The target was the type VI secretion system spike protein VgrG3-like C-terminal domain-containing protein from Enterobacteriaceae.

Target sequence, possibly a single domain of the protein: MQFDKLVAHTLSETNVDIRYHSHTLNDVVWSTAVQHDHLNNMVINAIKTVGGDVSESKEYDRKLITAIYDGRGRKNDDGNLTYLSKNSKKVQDGVSGRFISEKKEALGRLKDESDY

Starting minibinder sequence: SLALEIIDILALKTQRITNKLIAFQSKVDDDGGNDDADRIYHRVMGFLDSIAAGLRRMRYNVLRQ

All structures and binding effects described here were predicted by computation, not measured in the laboratory.

## Variant 1: L12E/S26D

For target binding, L12E/S26D was predicted to be roughly neutral. In the binder's first helix, Leu12 had rested against target Val34, whereas Glu12 lay against target Gln2 and hydrogen-bonded to its backbone. Asp26 kept the bonds that Ser26 had made to target Asn87 and the Ser88 backbone, and added another to Ser88. Binder Ile7 lost contact with target Trp30. The polar gains may have offset the lost nonpolar contacts, and the starting sequence remained the working design.

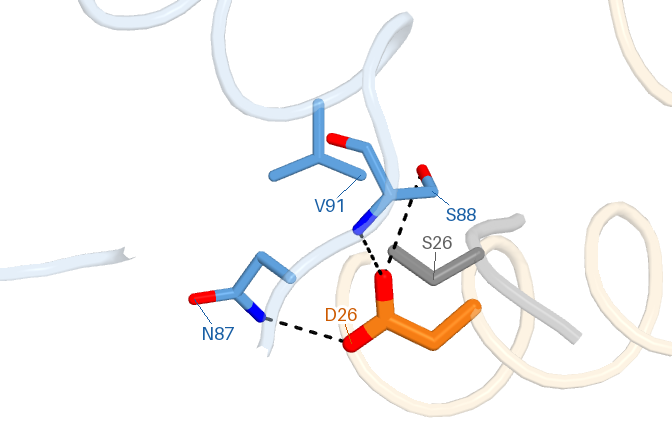
S26D near target Asn87, Ser88 and Val91, with the old side chain in gray, the new one in orange and target residues in blue. In every panel, a dashed line is a polar contact in that particular model; the discussion ignores those that don't recur across predictions.

## Variant 2: R59K

After R59K, the binder showed a predicted loss in affinity relative to the working design. Arg59, in the second helix, had formed a salt bridge with target Asp27 and lain against target Trp30. The lysine variant could not be placed reliably on the target and was dropped. Since lysine is also positive, charge alone was apparently not enough at this position.

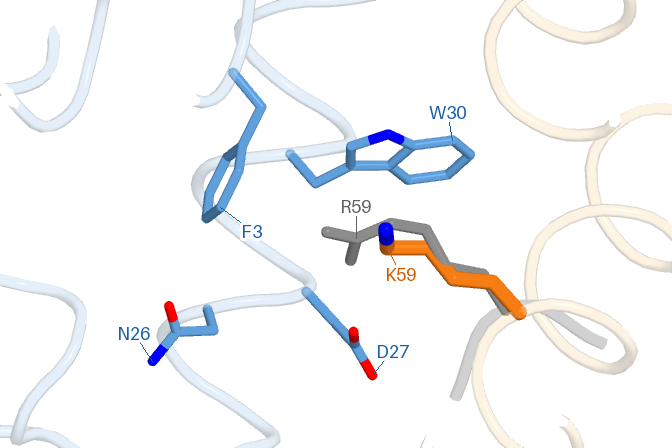
R59K beside target Asn26, Asp27 and Trp30.

## Variant 3: Q25L

The computed assessment of Q25L was a probable loss in affinity. Gln25, in the first helix, had leaned on target Val91. Leucine might seem a natural partner for valine, but the model found no dependable binding arrangement, and the known contacts did not explain why. Gln25 was retained.

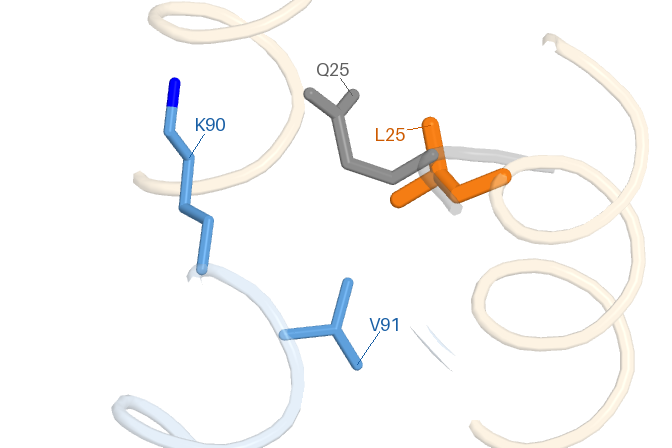
Q25L near target Lys90 and Val91.

## Variant 4: R59N

With R59N, the binder was predicted to bind the target better. Asn59 exchanged the salt bridge to target Asp27 for a hydrogen bond and stayed against target Trp30. New contacts appeared between binder Ser26 and target Ser88, binder Arg56 and target Ser31, and binder Tyr60 and target Thr24. The short amide may have let the helix settle closer than arginine or lysine allowed. This variant became the working design.

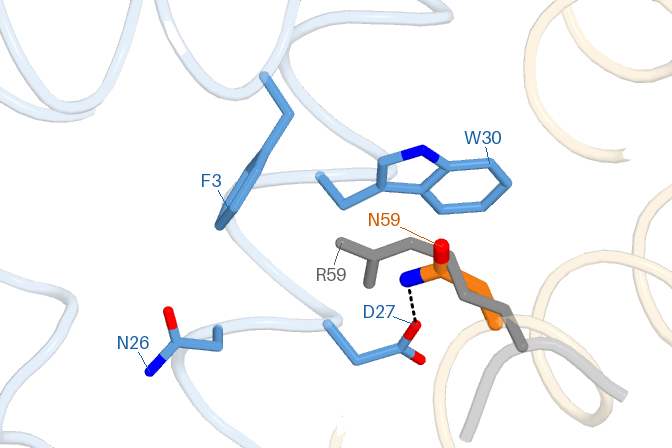
R59N beside target Asn26, Asp27 and Trp30.

## Variant 5: I22Q/H42D

In terms of predicted binding, I22Q/H42D was beneficial. Gln22, in the first helix, touched target Val91 as Ile22 had. In the second helix, His42 had made no lasting contact with the target, but Asp42 formed a salt bridge with target Lys90. Binder Tyr41 also came against that lysine, while binder Asp29 gave up its salt bridge to it. The rearrangement around Lys90 was a plausible source of the gain, although neither replacement was tested alone. Both were carried forward.

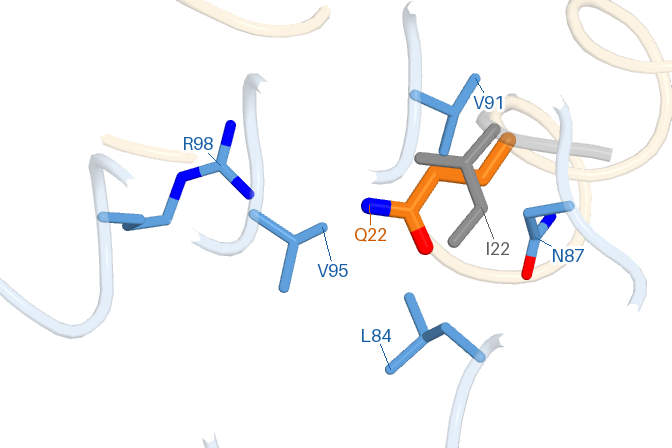
I22Q among target Leu84, Asn87, Val91, Val95 and Arg98.

## Variant 6: L12F

L12F left the binder at about the same computed affinity as the working design. Binder Leu12 had touched target Gln2 and Val34 in that model, and the larger phenylalanine ring reached target Ala33 as well. The extra nonpolar contact brought no evident benefit, so the replacement was not adopted.

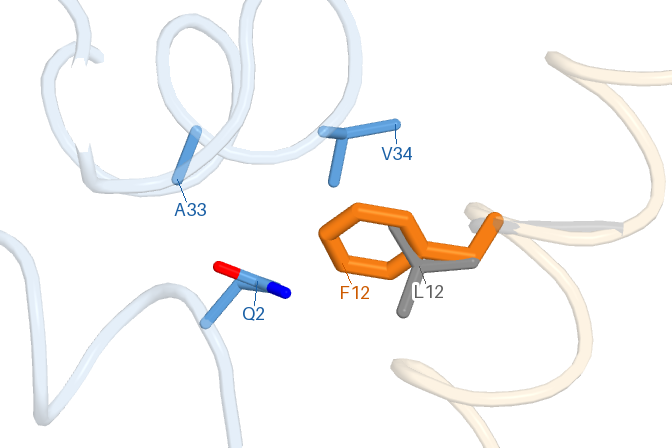
L12F near target Gln2, Ala33 and Val34.

## Variant 7: I7S

The prediction for I7S was a likely drop in affinity. Ile7, early in the first helix, had sat against target Trp30, which the small, polar serine scarcely reached. The salt bridge from binder Asp42 to target Lys90 also disappeared, as did the contacts of binder Leu63 with the target at His23 and Asp27. Nonpolar bulk against the tryptophan thus appeared to steady the wider interface, and Ile7 was kept.

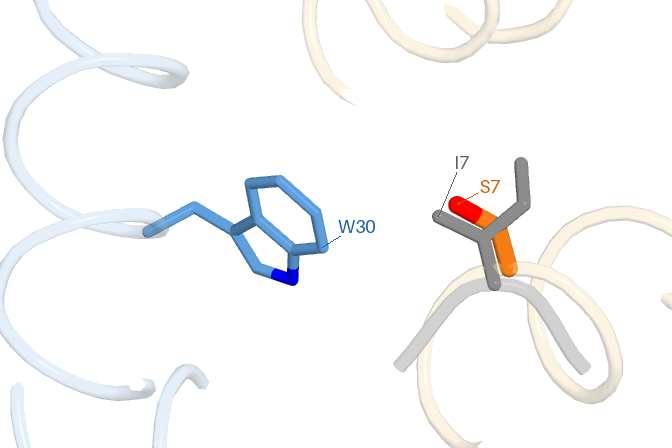
I7S beside target Trp30.

## Variant 8: D38E/R56Q

When D38E/R56Q was introduced, the binder was expected to bind far worse. Both positions lay in the second helix. Asp38 had only brushed target Lys90, whereas Arg56 had contacted target Trp30 and Ser31 and formed a salt bridge with target Glu102. No reliable complex emerged, and the pair was rejected. Removing the arginine's charge was the more obvious suspect, but the longer acid at position 38 could not be excluded.

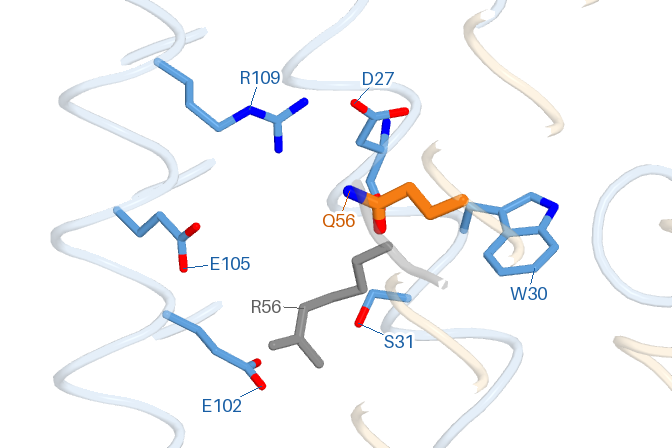
R56Q among target Asp27, Trp30, Ser31, Glu102, Glu105 and Arg109.

## Variant 9: A11I

As far as modelled binding went, A11I was strongly detrimental. Ala11, in the first helix, had fitted against both Trp30 and Val34 of the target, while Ile11 touched only Trp30. Binder Asp8 lost its contact with target Met1 and its hydrogen bond to Trp30, and binder Arg56 no longer lay against target Glu102. The branched side chain was probably too large for the space and displaced the binder. Alanine was retained.

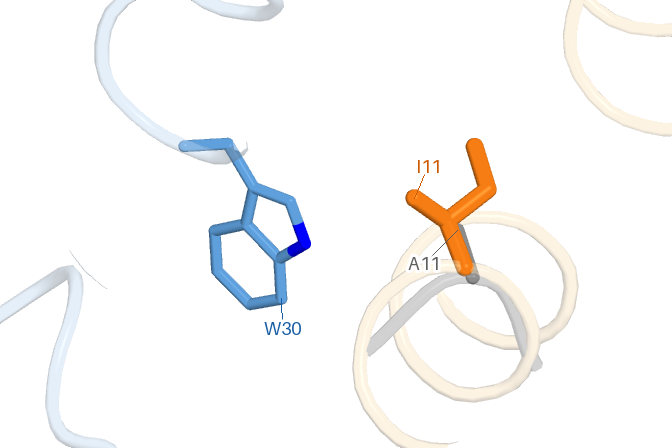
A11I beside target Trp30, with the old binder laid onto the new pose.

## Variant 10: Q25D/S26G

After Q25D/S26G, predicted affinity fell far below that of the working design. Binder Gln25 had contacted target Val91, and binder Ser26 had hydrogen-bonded to Asn87 and the Ser88 backbone in a target loop. The variant had no well-defined placement and was discarded. Glycine lacks the serine hydroxyl and tends to weaken helices, and aspartate is a poor match for valine, so either replacement could have contributed.

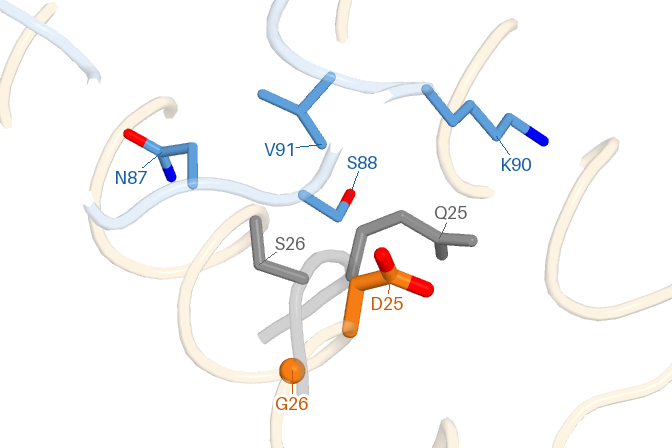
Q25D/S26G near target Asn87, Ser88, Lys90 and Val91, with the variant laid onto the earlier design's pose.

## Variant 11: Q25A/D29F

The computed verdict on Q25A/D29F was a probable large loss in affinity. Binder Gln25 had met target Val91, while Asp29, a turn further along the helix, had hydrogen-bonded to target Ser88 and lain against target Lys90. Alanine offered less reach, and phenylalanine put a bulky ring in place of a hydrogen-bond acceptor. The binder could not be positioned with confidence, leaving the two effects unresolved. Neither replacement was kept.

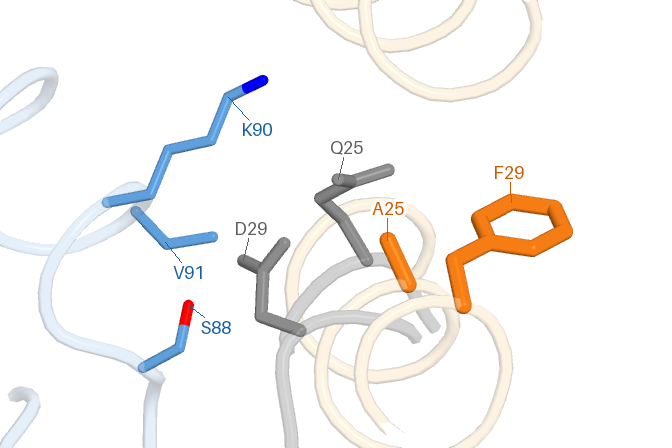
Q25A/D29F near target Ser88, Lys90 and Val91, with the variant laid onto the earlier design's pose.

## Variant 12: E5S/D38V

With E5S/D38V, the binder was predicted to bind much more weakly. Binder Glu5 had only grazed target Met1, and binder Asp38 was similarly marginal at target Lys90, yet the variant gave no trustworthy complex. Such light contacts did not account for the result, although lost negative charge near the lysine or a less stable helix may have mattered. The working design was unchanged.

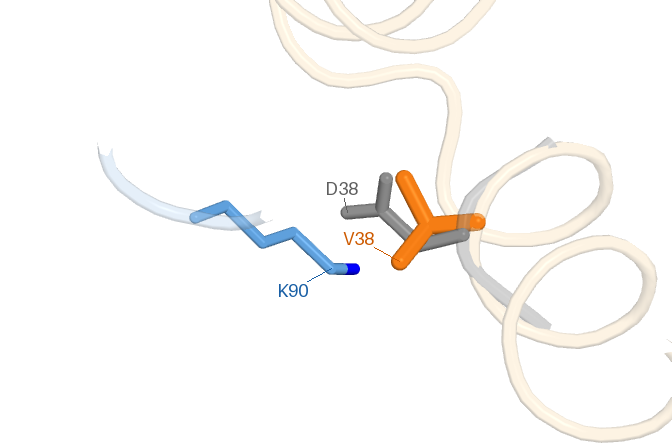
D38V near target Lys90, with the variant laid onto the earlier design's pose.

## Variant 13: R64K

For binding to the target, R64K was computed to be beneficial. Lys64, at the end of the second helix, rested against target His23 just as Arg64 had. The new feature was a hydrogen bond from the backbone of binder Tyr60 to target Asp27. The slimmer side chain may have allowed a small adjustment of the helix end, though its own contact did not explain the gain. The variant became the working design.

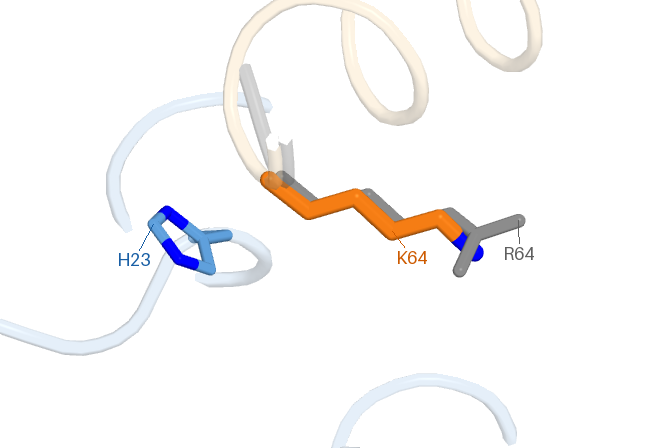
R64K beside target His23.

## Variant 14: Q15N/D38R

Q15N/D38R produced a large predicted loss in affinity relative to the working design. Gln15, in the first helix, had reached target Val34 and Gln35, and binder Asp38 had by this stage formed a salt bridge with target Lys90. The variant's binding mode was uncertain. Asparagine may have been too short, and arginine may have repelled the lysine, but the effects were not separated. Both replacements were rejected.

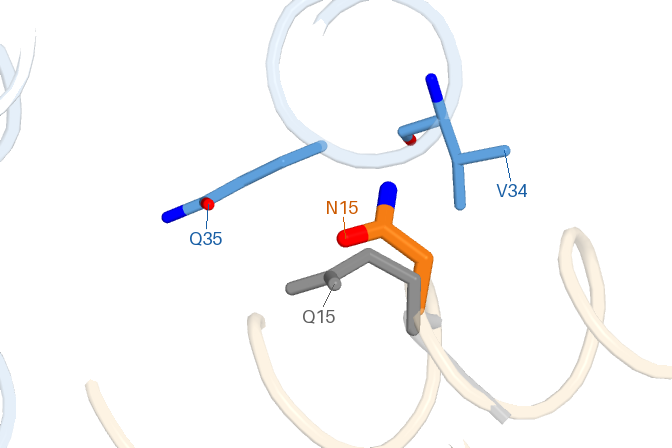
Q15N near target Val34 and Gln35, with the variant laid onto the earlier design's pose.

## Variant 15: L12V

The modelling of L12V indicated probably no real difference in affinity. Binder Leu12 had lain against target Val34, and the shorter valine made only glancing contact. Together with the phenylalanine result, this suggested that nonpolar contact at position 12 contributed little. The replacement was not taken forward.

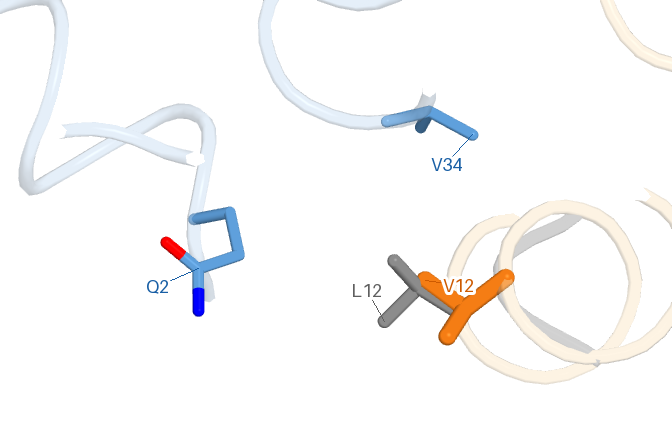
L12V near target Gln2 and Val34.

## Variant 16: Q25M/N59R

Once Q25M/N59R was made, the binder was expected to bind worse. Binder Met25 kept the contact with target Val91 and added target Lys90. Binder Arg59 stayed against target Trp30 but lost the asparagine's hydrogen bond to target Asp27 without regaining a salt bridge. Binder Arg56 lost its links to target Ser31 and Glu105, and the backbone bond from binder Tyr60 to Asp27 disappeared. This fitted the earlier preference for Asn59, although methionine may have shared responsibility. The pair was dropped.

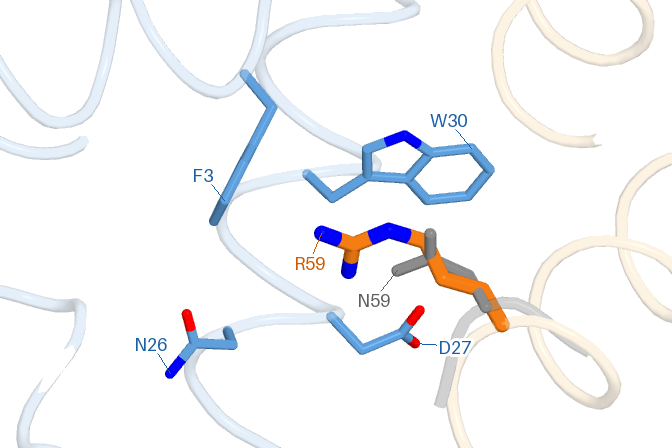
N59R beside target Asn26, Asp27 and Trp30.

## Variant 17: R56H

In terms of predicted binding, R56H was highly detrimental. Binder Arg56 had lain along target Trp30 and Ser31 and formed salt bridges with target Glu102 and Glu105. His56 stayed against Trp30 and hydrogen-bonded to target Asp27 and Ser31, but engaged neither glutamate. Binder Gln15 also left target Val34, and binder Tyr60 lost its backbone bond to Asp27. A short, largely neutral side chain apparently could not replace the arginine's reach and charge, consistent with the variant containing Gln56. Arginine was retained.

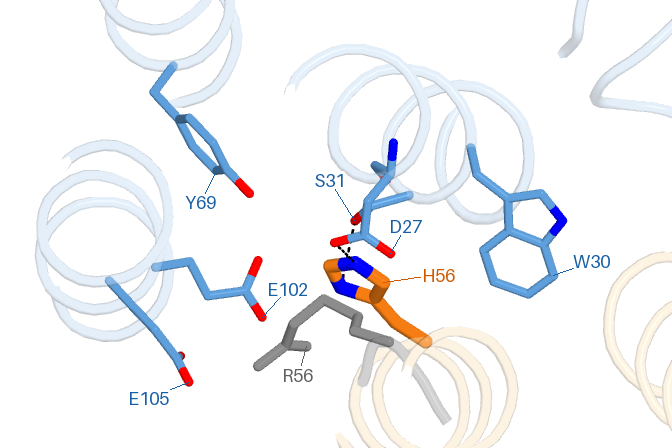
R56H among target Asp27, Trp30, Ser31, Tyr69, Glu102 and Glu105.

## Variant 18: L12Q/D30A

After L12Q/D30A, the binder showed a computed gain in affinity over the working design. Binder Leu12 had contacted target Val34, whereas Gln12 only skimmed target Gln2, Ala33 and Val34. Binder Asp30 had been in faint contact with target Ser88, and Ala30 made no consistent contact. The interface therefore did not explain the gain. Alanine's preference for helices or a polar residue at position 12 may have helped, but neither was tested alone. Both were carried forward.

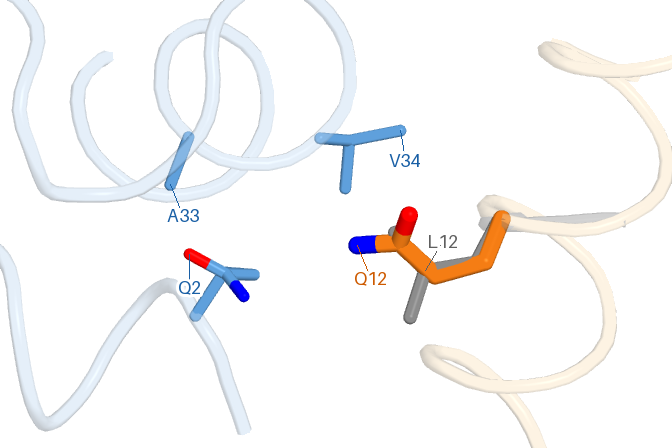
L12Q near target Gln2, Ala33 and Val34.

## Variant 19: D29G/L55T

The prediction for D29G/L55T was a probable large fall in affinity. Binder Asp29 had hydrogen-bonded to target Ser88 and rested against target Lys90, and Gly29 kept neither interaction. In the second helix, Thr55 remained at the fringe of target Trp30, as Leu55 had been. Losing the aspartate was the visible change, although both new residues could also have weakened their helices. Neither was adopted.

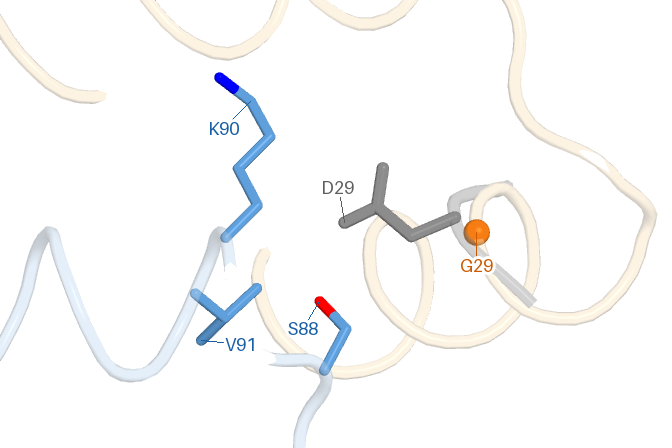
D29G near target Ser88, Lys90 and Val91.

## Final design and target preferences

The best design was variant 18, which carried L12Q/I22Q/D30A/H42D/R59N/R64K. It had a confidently modelled interface and was predicted to bind far better than the starting design.

Final sequence: SLALEIIDILAQKTQRITNKLQAFQSKVDADGGNDDADRIYDRVMGFLDSIAAGLRRMNYNVLKQ

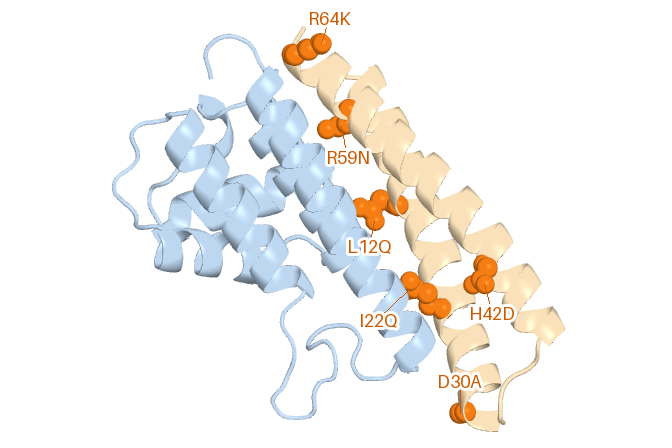
The final complex, with the target in pale blue, the binder in pale orange and side chains that differ from the start as orange spheres.

Around target Trp30 and Val34, the predictions favored nonpolar bulk at binder position 7 and a small side chain at position 11, with Asp8 hydrogen-bonding to the tryptophan and Gln15 reaching Val34 and Gln35. Binder position 12 tolerated varied side chains, and enlarging it brought no benefit.

In the second helix, they favored a long, positive arginine at position 56 to reach target Glu102 and Glu105. Position 59, facing target Asp27, did better with a short, neutral amide than with arginine or lysine. Binder Tyr60, Leu63 and Lys64 completed the contact around target His23.

Near target Asn87, Ser88, Lys90 and Val91, the favored binder residues were Gln25, a hydrogen-bonding residue at position 26, and aspartates at positions 29, 38 and 42, though most of this evidence came from paired replacements. Overall, the predictions argued against shrinking Ile7, crowding position 11, removing the charge of Arg56, or exchanging the polar residues around target Lys90 for glycine, nonpolar or positive side chains.